Engineer: The target is a Rieske (2Fe-2S) protein from a Planctomycetota bacterium.

Target sequence: MSSELQPDTESGTRWTPLVPLADLPTDGEGRTVELNGFRLAVFHLDGEVRVVDDECPHAGASLGAGICVSGEVTCPWHGWHFRLSDGENTDGLPERVAVYAARVSAEGIVEAVLG

Starting minibinder: MSIVERYRERLQALIEFLERHPGREGLREIERKDRELREALREVHRADLSEEEEREVYGAPLRRLLEAIKRYLRARR

Computed backbone of the complex, before any changes:
């Protein structure tokens, strides 16, 4: 990887590099990334990347250890489902997870807006 | 039938279907069974389960389901 990975502030938005796209599973599994005080779950699905808080709001399980199908992650402890595009619970429960704007840089790095 | 029994019946049915390795042709049936399972799961999530009931719903049964889903997705590639 380039030693020059730096946040990109294009248009006043700060994009934080998280993980190379090539390091992400494509079989519905995620990857947990910790940096800058965040614990994040990163997914690569159907040609898109999604970044959400890793901590399930129910009991604190790692969503990055869950399985994503059709844009929804299943929490591995109690089976709660969250839509990765907006963080909403799709089981009719009120809890949600934070979702972060995400992109893939020209260098193939998944980046997110954390702030 | 109790809410736990209904959930487990639907969970087992989906696991067993996935374990037959249905390919892409089985996708509609998987989606139907998943929908039925999630309807039952919503009732379980609202219930005050005993420790024994939690073991029958979560833990190994859920892990088996998640592994079966993962294998199905990999096989479709």
């Amino acid at each position: 990887m380039s030693s020059e990975l730096q946040p990109d502030t294009e248009s006043g938005t700060r994009w934080t590099p998280l993980v190379p796209l090539a390091d992400l599973p494509t079989d519905g599994e995620g990857r947990t990334v910790e940096l800058n005080g965040f614990r994040l779950a990163v997914f690569h699905l159907d040609g898109e990347v999604r970044v959400v808080d890793d901590e399930c709001p129910h009991a604190g399980a790692s969503l990055g250890a869950g399985i994503c199908v059709s844009g929804e992650v299943t929490c591995p402890w109690h089976g709660w489902h969250f839509r990765l595009s907006d963080g909403e619970n799709t089981d009719g429960l009120p809890e949600r997870v934070a979702v972060y704007a995400a992109r893939v840089s020209a260098e193939g790095i998944v980046e997110a807006v954390l702030g | 039938m109790s809410i736990v029994e209904r959930y487990r019946e639907r969970l087992q049915a989906l696991i067993e279907f996935l374990e037959r390795h249905p390919g892409r042709e089985g996708l509609r049936e998987i989606e139907r069974k998943d929908r039925e399972l999630r309807e039952a799961l919503r009732e379980v999530h609202r219930a005050d389960l005993s420790e024994e009931e939690e073991r029958e719903v979560y833990g190994a049964p859920l892990r088996r389901l998640l592994e079966a889903i993962k294998r199905y997705l990999r096989a479709r590639r």

Analyst: All structures and binding changes here are computational predictions, not laboratory measurements.

Engineer: What does mutating the binder with I30→A + L62→M + R76→L do?

Analyst: It is predicted to be neutral, so the starting design remains the incumbent. Binder positions 30 and 76 make no lasting contact either way. M62 keeps leucine's packing against target H78 and G79 but loses W77.

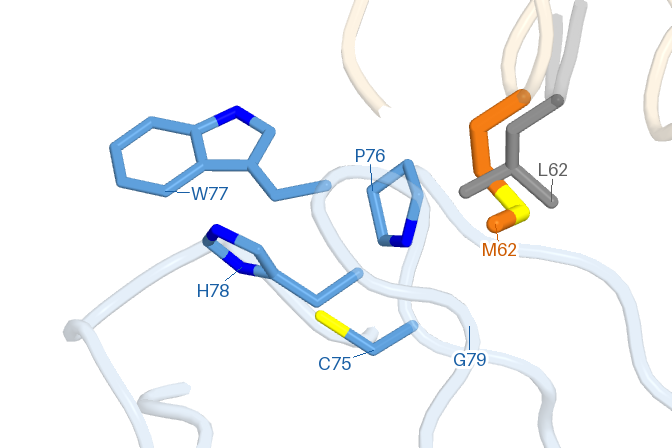
Binder L62→M beside target W77, H78 and G79, with the old side chain gray, the new one orange and target residues blue. Each close-up shows one of several predicted models, with close polar atoms joined by dashes; a bond that most other predictions lack is treated as absent in the text.

Engineer: How about R42→L + R77→K?

Analyst: The pair is predicted to be harmless but no help, and is not kept. L42 only grazes target D91, where arginine packs, while K77 replaces packing on target T26 with a hydrogen bond.

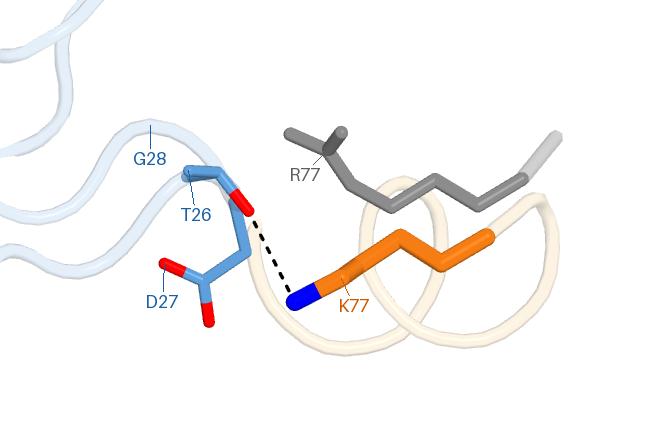
Binder R77→K near target T26, D27 and G28.

Engineer: And L73→F alone?

Analyst: The calculation disfavors it. Leucine lightly brushes target D27, I67, C68 and V69. The phenylalanine variant has no reliable pose, so contacts cannot say why.

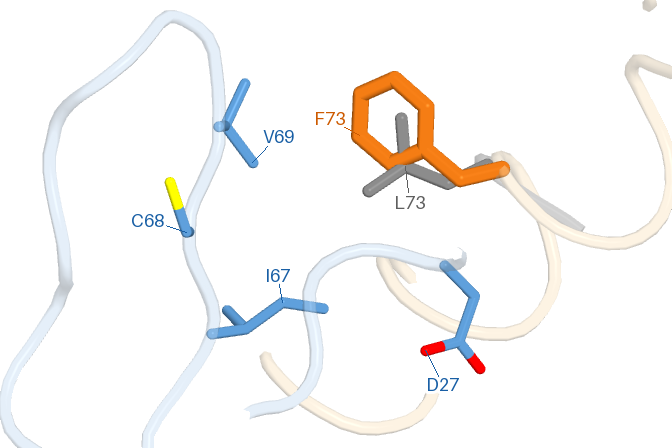
Binder L73→F with target D27, I67, C68 and V69.

Engineer: What happens with Y58→H + I69→M?

Analyst: They are predicted to diminish binding. In the incumbent, Y58 rests on target H78, and binder I69 skims target I67 and V69. The variant cannot be placed confidently, and neither mutation can be singled out.

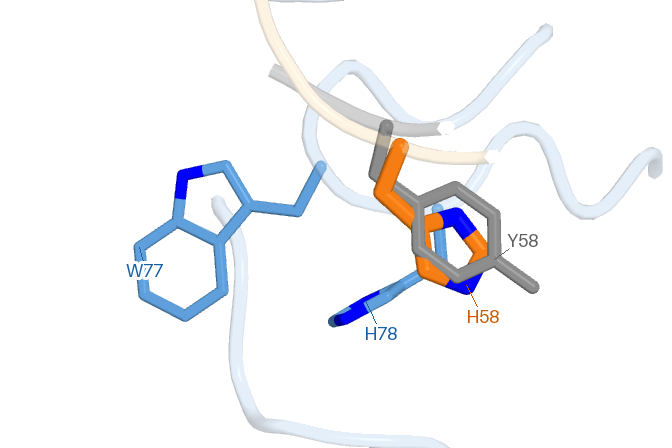
Binder Y58→H near target W77 and H78.

Engineer: Next is D34→Y + R38→S + L66→V.

Analyst: This set is predicted to boost binding and becomes the incumbent. Where aspartate makes no steady contact, Y34 packs on target V69 and hydrogen-bonds to T74. S38 gives up arginine's salt bridges to target E72 and D91 and its bonds to T90, but hydrogen-bonds to H81, and binder R42 takes over the E72 bridge. V66 holds target P76 while releasing T74. Any of the three could contribute.

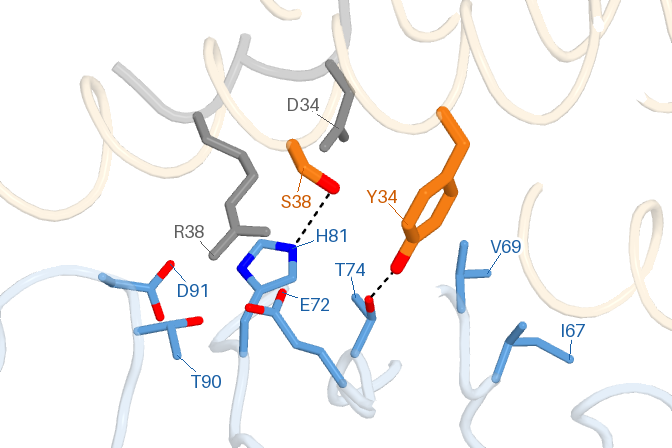
Binder R38→S and D34→Y with target V69, E72, T74, H81, T90 and D91.

Engineer: What does H45→Q do to that design?

Analyst: It is predicted to be harmful. Histidine hydrogen-bonds to the backbone of target H78 and G79 and packs on G79, W80 and D91. Glutamine retains only the H78 bond, and binder R42 loses its E72 bridge. The flexible amide may fit this loop less snugly.

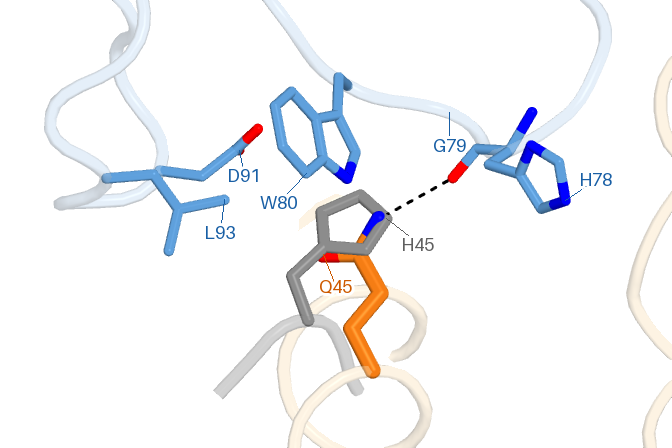
Binder H45→Q among target H78, G79, W80 and D91.

Engineer: And R77→P?

Analyst: The calculation strongly disfavors it. In the incumbent, R77 packs on target P25 and forms salt bridges with D27 and E29. Proline makes no lasting contact. Losing a positive charge beside this acidic loop probably matters, though proline also constrains the backbone.

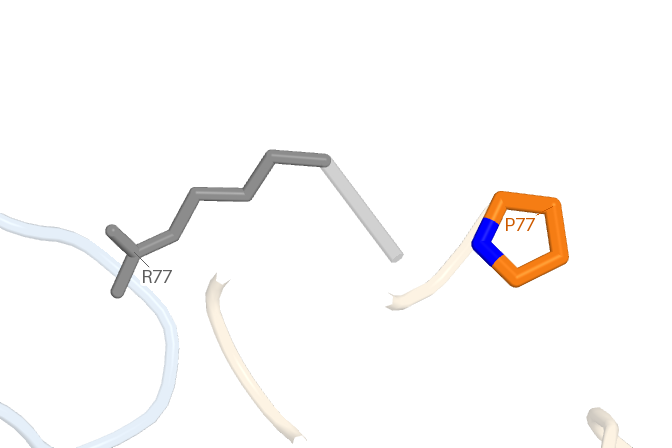
Binder R77→P, with the old binder laid onto the new pose and no target residue near enough to draw.

Engineer: What about Y34→V?

Analyst: That is predicted to be neutral, and tyrosine stays. Valine still packs on target V69 but cannot hydrogen-bond to T74, which suggests that bond is dispensable.

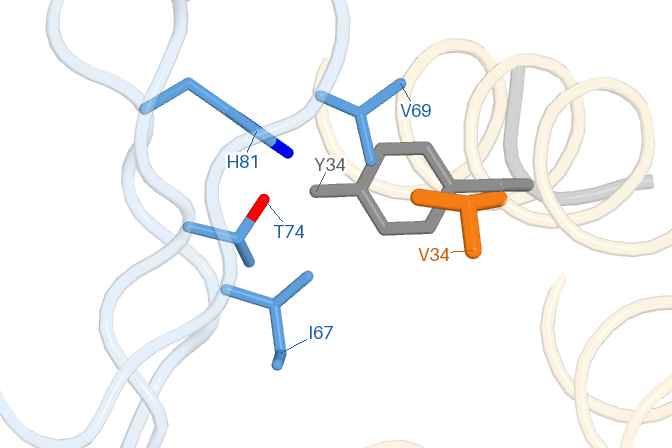
Binder Y34→V beside target V69 and T74.

Engineer: How does R42→H + R77→H fare?

Analyst: It is predicted to be highly deleterious. R42 bridges to target E72 and D91 and bonds to T90, while R77 pairs with target D27 and E29. Shorter, mostly uncharged histidines would be poor substitutes, but that is inference, since no dependable pose emerges.

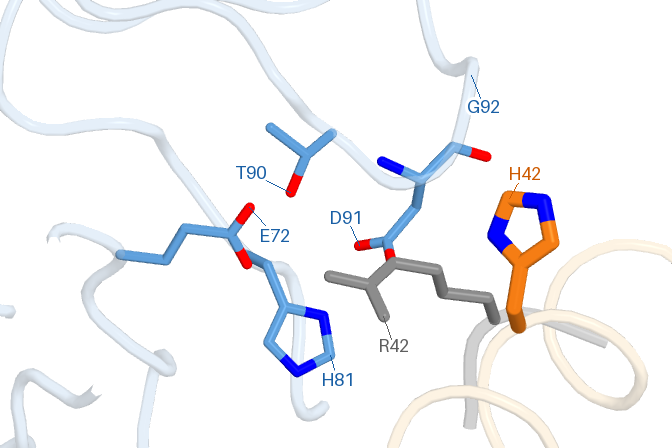
Binder R42→H with target E72, H81, T90 and D91.

Engineer: And H45→N?

Analyst: Asparagine is favored by the calculation, giving a new incumbent. It drops the bond to target H78, keeps the G79 backbone bond and the packing on W80 and D91, and adds a hydrogen bond to D91. Binder R46 also settles against D91, although R42 loses its bridge there. The shorter amide seems better placed than glutamine's.

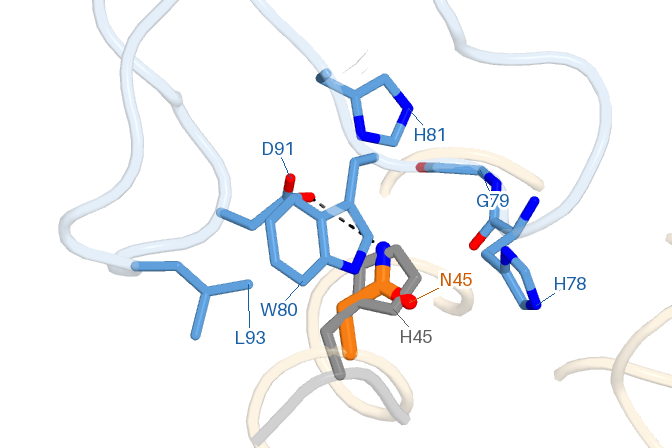
Binder H45→N among target H78, G79, W80 and D91.

Engineer: Then what of N45→L + E67→A?

Analyst: Binding is predicted to diminish sharply. Leucine still packs on target W80 and D91 but cannot hydrogen-bond to G79 or D91. Binder position 67 has no steady contact in either form, so those lost bonds are the likelier cause, though this trial does not isolate them.

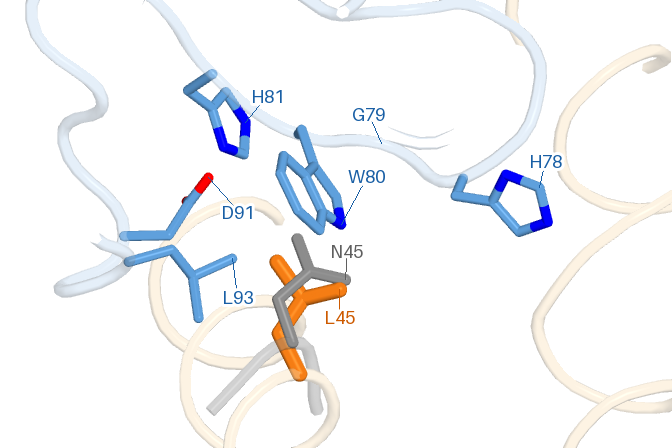
Binder N45→L beside target G79, W80 and D91.

Engineer: What comes of Y34→E + L62→M + V66→I?

Analyst: The combination is predicted to be very harmful. E34 still touches target V69 but loses the T74 bond. M62 trades target H78 for W77 and G79, and I66 trades target G66 for I67, with both keeping P76. Since valine is tolerated at 34, a charge against nonpolar V69 is a plausible culprit, but the other mutations may share the blame.

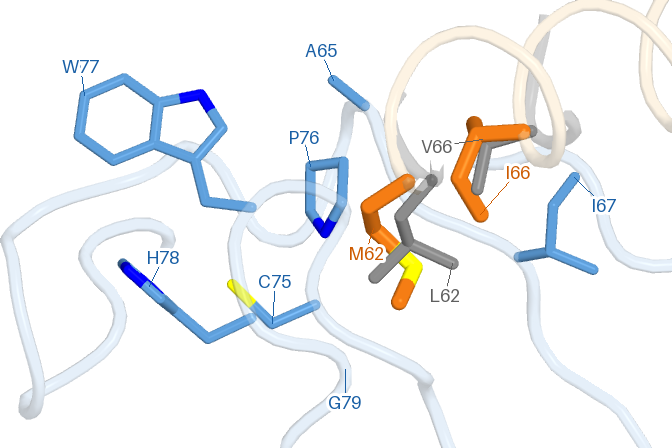
Binder L62→M and V66→I with target I67, P76, W77, H78 and G79.

Engineer: How about R63→M + L73→F?

Analyst: Together they are predicted to be beneficial and are carried forward. M63 packs on target P76, whereas arginine lies against W77. F73 extends leucine's contact with target D27 to G28 and I67. The same phenylalanine is disfavored in the starting design, so its effect may depend on its surroundings, or M63 may supply the gain.

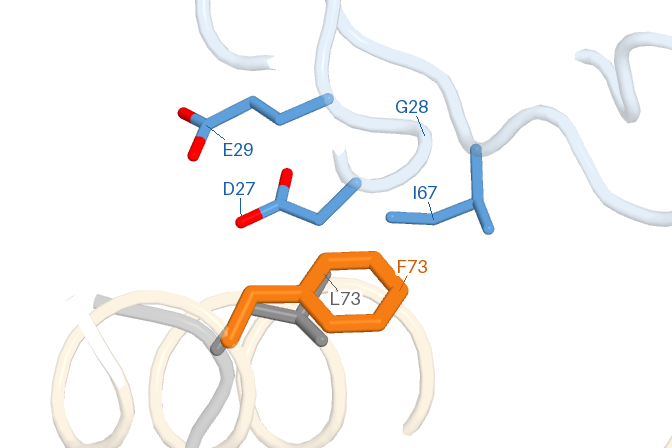
Binder L73→F with target D27, G28, E29 and I67.

Engineer: What does the reversion S38→R do?

Analyst: It is heavily disfavored by the calculation. Serine's hydrogen bond to target H81 disappears. R38 bridges to target E72 and bonds to T90, but binder R42 loses both of those interactions and its packing on H81. The arginines appear to compete for one site, so a small residue at 38 may leave room for R42.

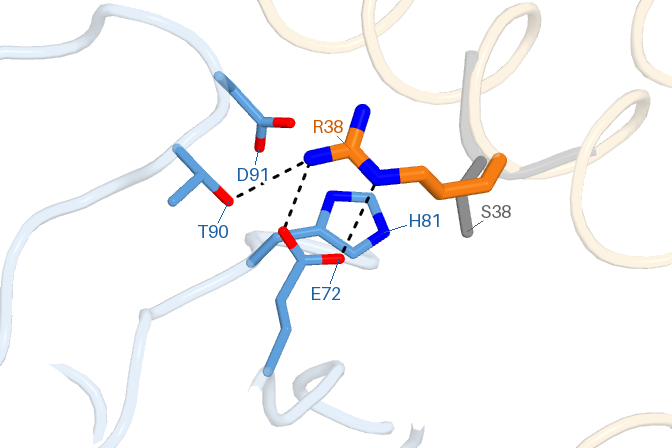
Binder S38→R with target E72, H81, T90 and D91.

Engineer: And R42→D + Y58→T?

Analyst: This is predicted to diminish binding greatly, and no trustworthy pose results. The incumbent's R42 engages target E72, H81, T90 and D91, and Y58 lies against target H78. Aspartate would bring negative charge to an acidic patch, and threonine removes the ring, so either could hurt.

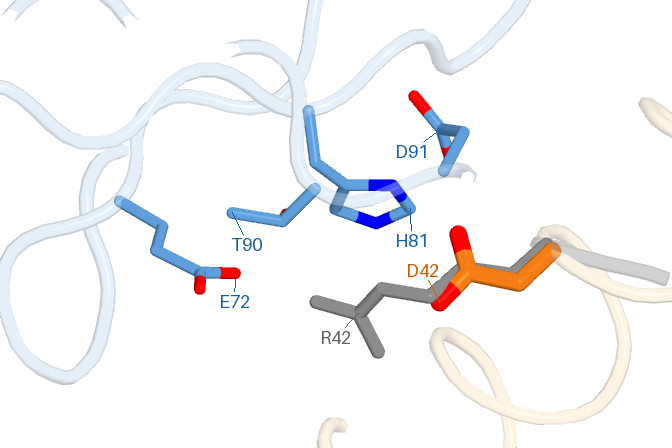
Binder R42→D near target E72, H81, T90 and D91, with the variant laid onto the earlier design's pose.

Engineer: What about M63→Y + K70→H?

Analyst: The pair is predicted to be helpful and becomes the incumbent. Y63 gives up methionine's packing on target P76 and has no steady partner. H70 stays against target E29, leaves I67, and moves lysine's backbone hydrogen bond from A65 to G66. Binder L65 gains target I67, and F73 shifts from I67 to V69, while R77 loses its D27 bridge. These exchanges do not clearly explain the gain.

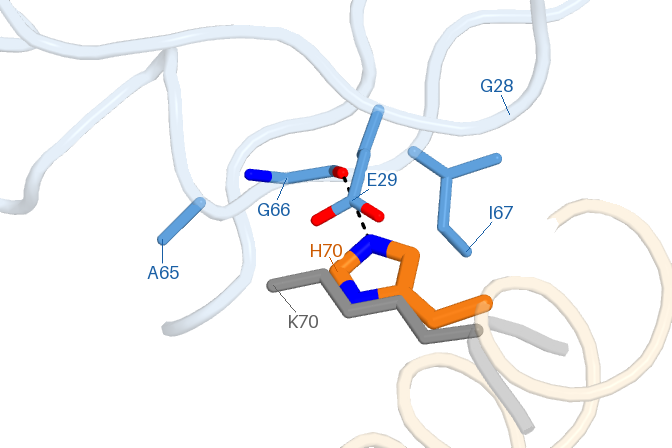
Binder K70→H with target E29, A65, G66 and I67.

Engineer: Which design is best overall?

Analyst: That last one, which the calculation strongly favors over the start, with a confidently predicted interface. It carries D34→Y + R38→S + H45→N + R63→Y + L66→V + K70→H + L73→F.

Final sequence: MSIVERYRERLQALIEFLERHPGREGLREIERKYRELSEALREVNRADLSEEEEREVYGAPLYRLVEAIHRYFRARR

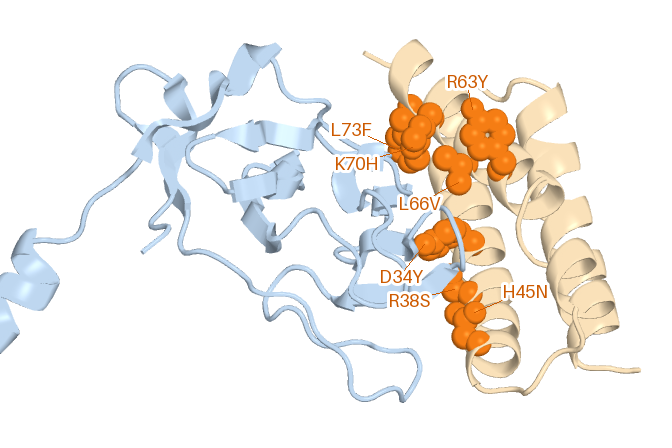
The final complex, with the target pale blue, the binder pale orange and side chains that differ from the start as orange spheres.

Engineer: So what does this target want from a binder?

Analyst: On the binder's second helix, the predictions favor arginine at 42, reaching target E72, T90 and D91, with a small serine at 38 against target H81. At 45 they favor a compact hydrogen-bonding side chain, asparagine, for target G79 and D91. Tyrosine and valine serve about equally at 34, over target V69.

On the fourth helix, the favored design covers target I67, V69, P76 and H78 with nonpolar L62, L65, V66, I69 and F73, joined by Y58 from the preceding loop. Binder H70 and R74 meet target E29, and arginine at 77 is worth retaining near that acidic loop.

The predictions argue against a competing arginine at 38, glutamine at 45 and proline at 77. Less certainly, because they come with other mutations, they also disfavor acids at 34 or 42, leucine at 45, histidines at 42 and 77, and replacing Y58.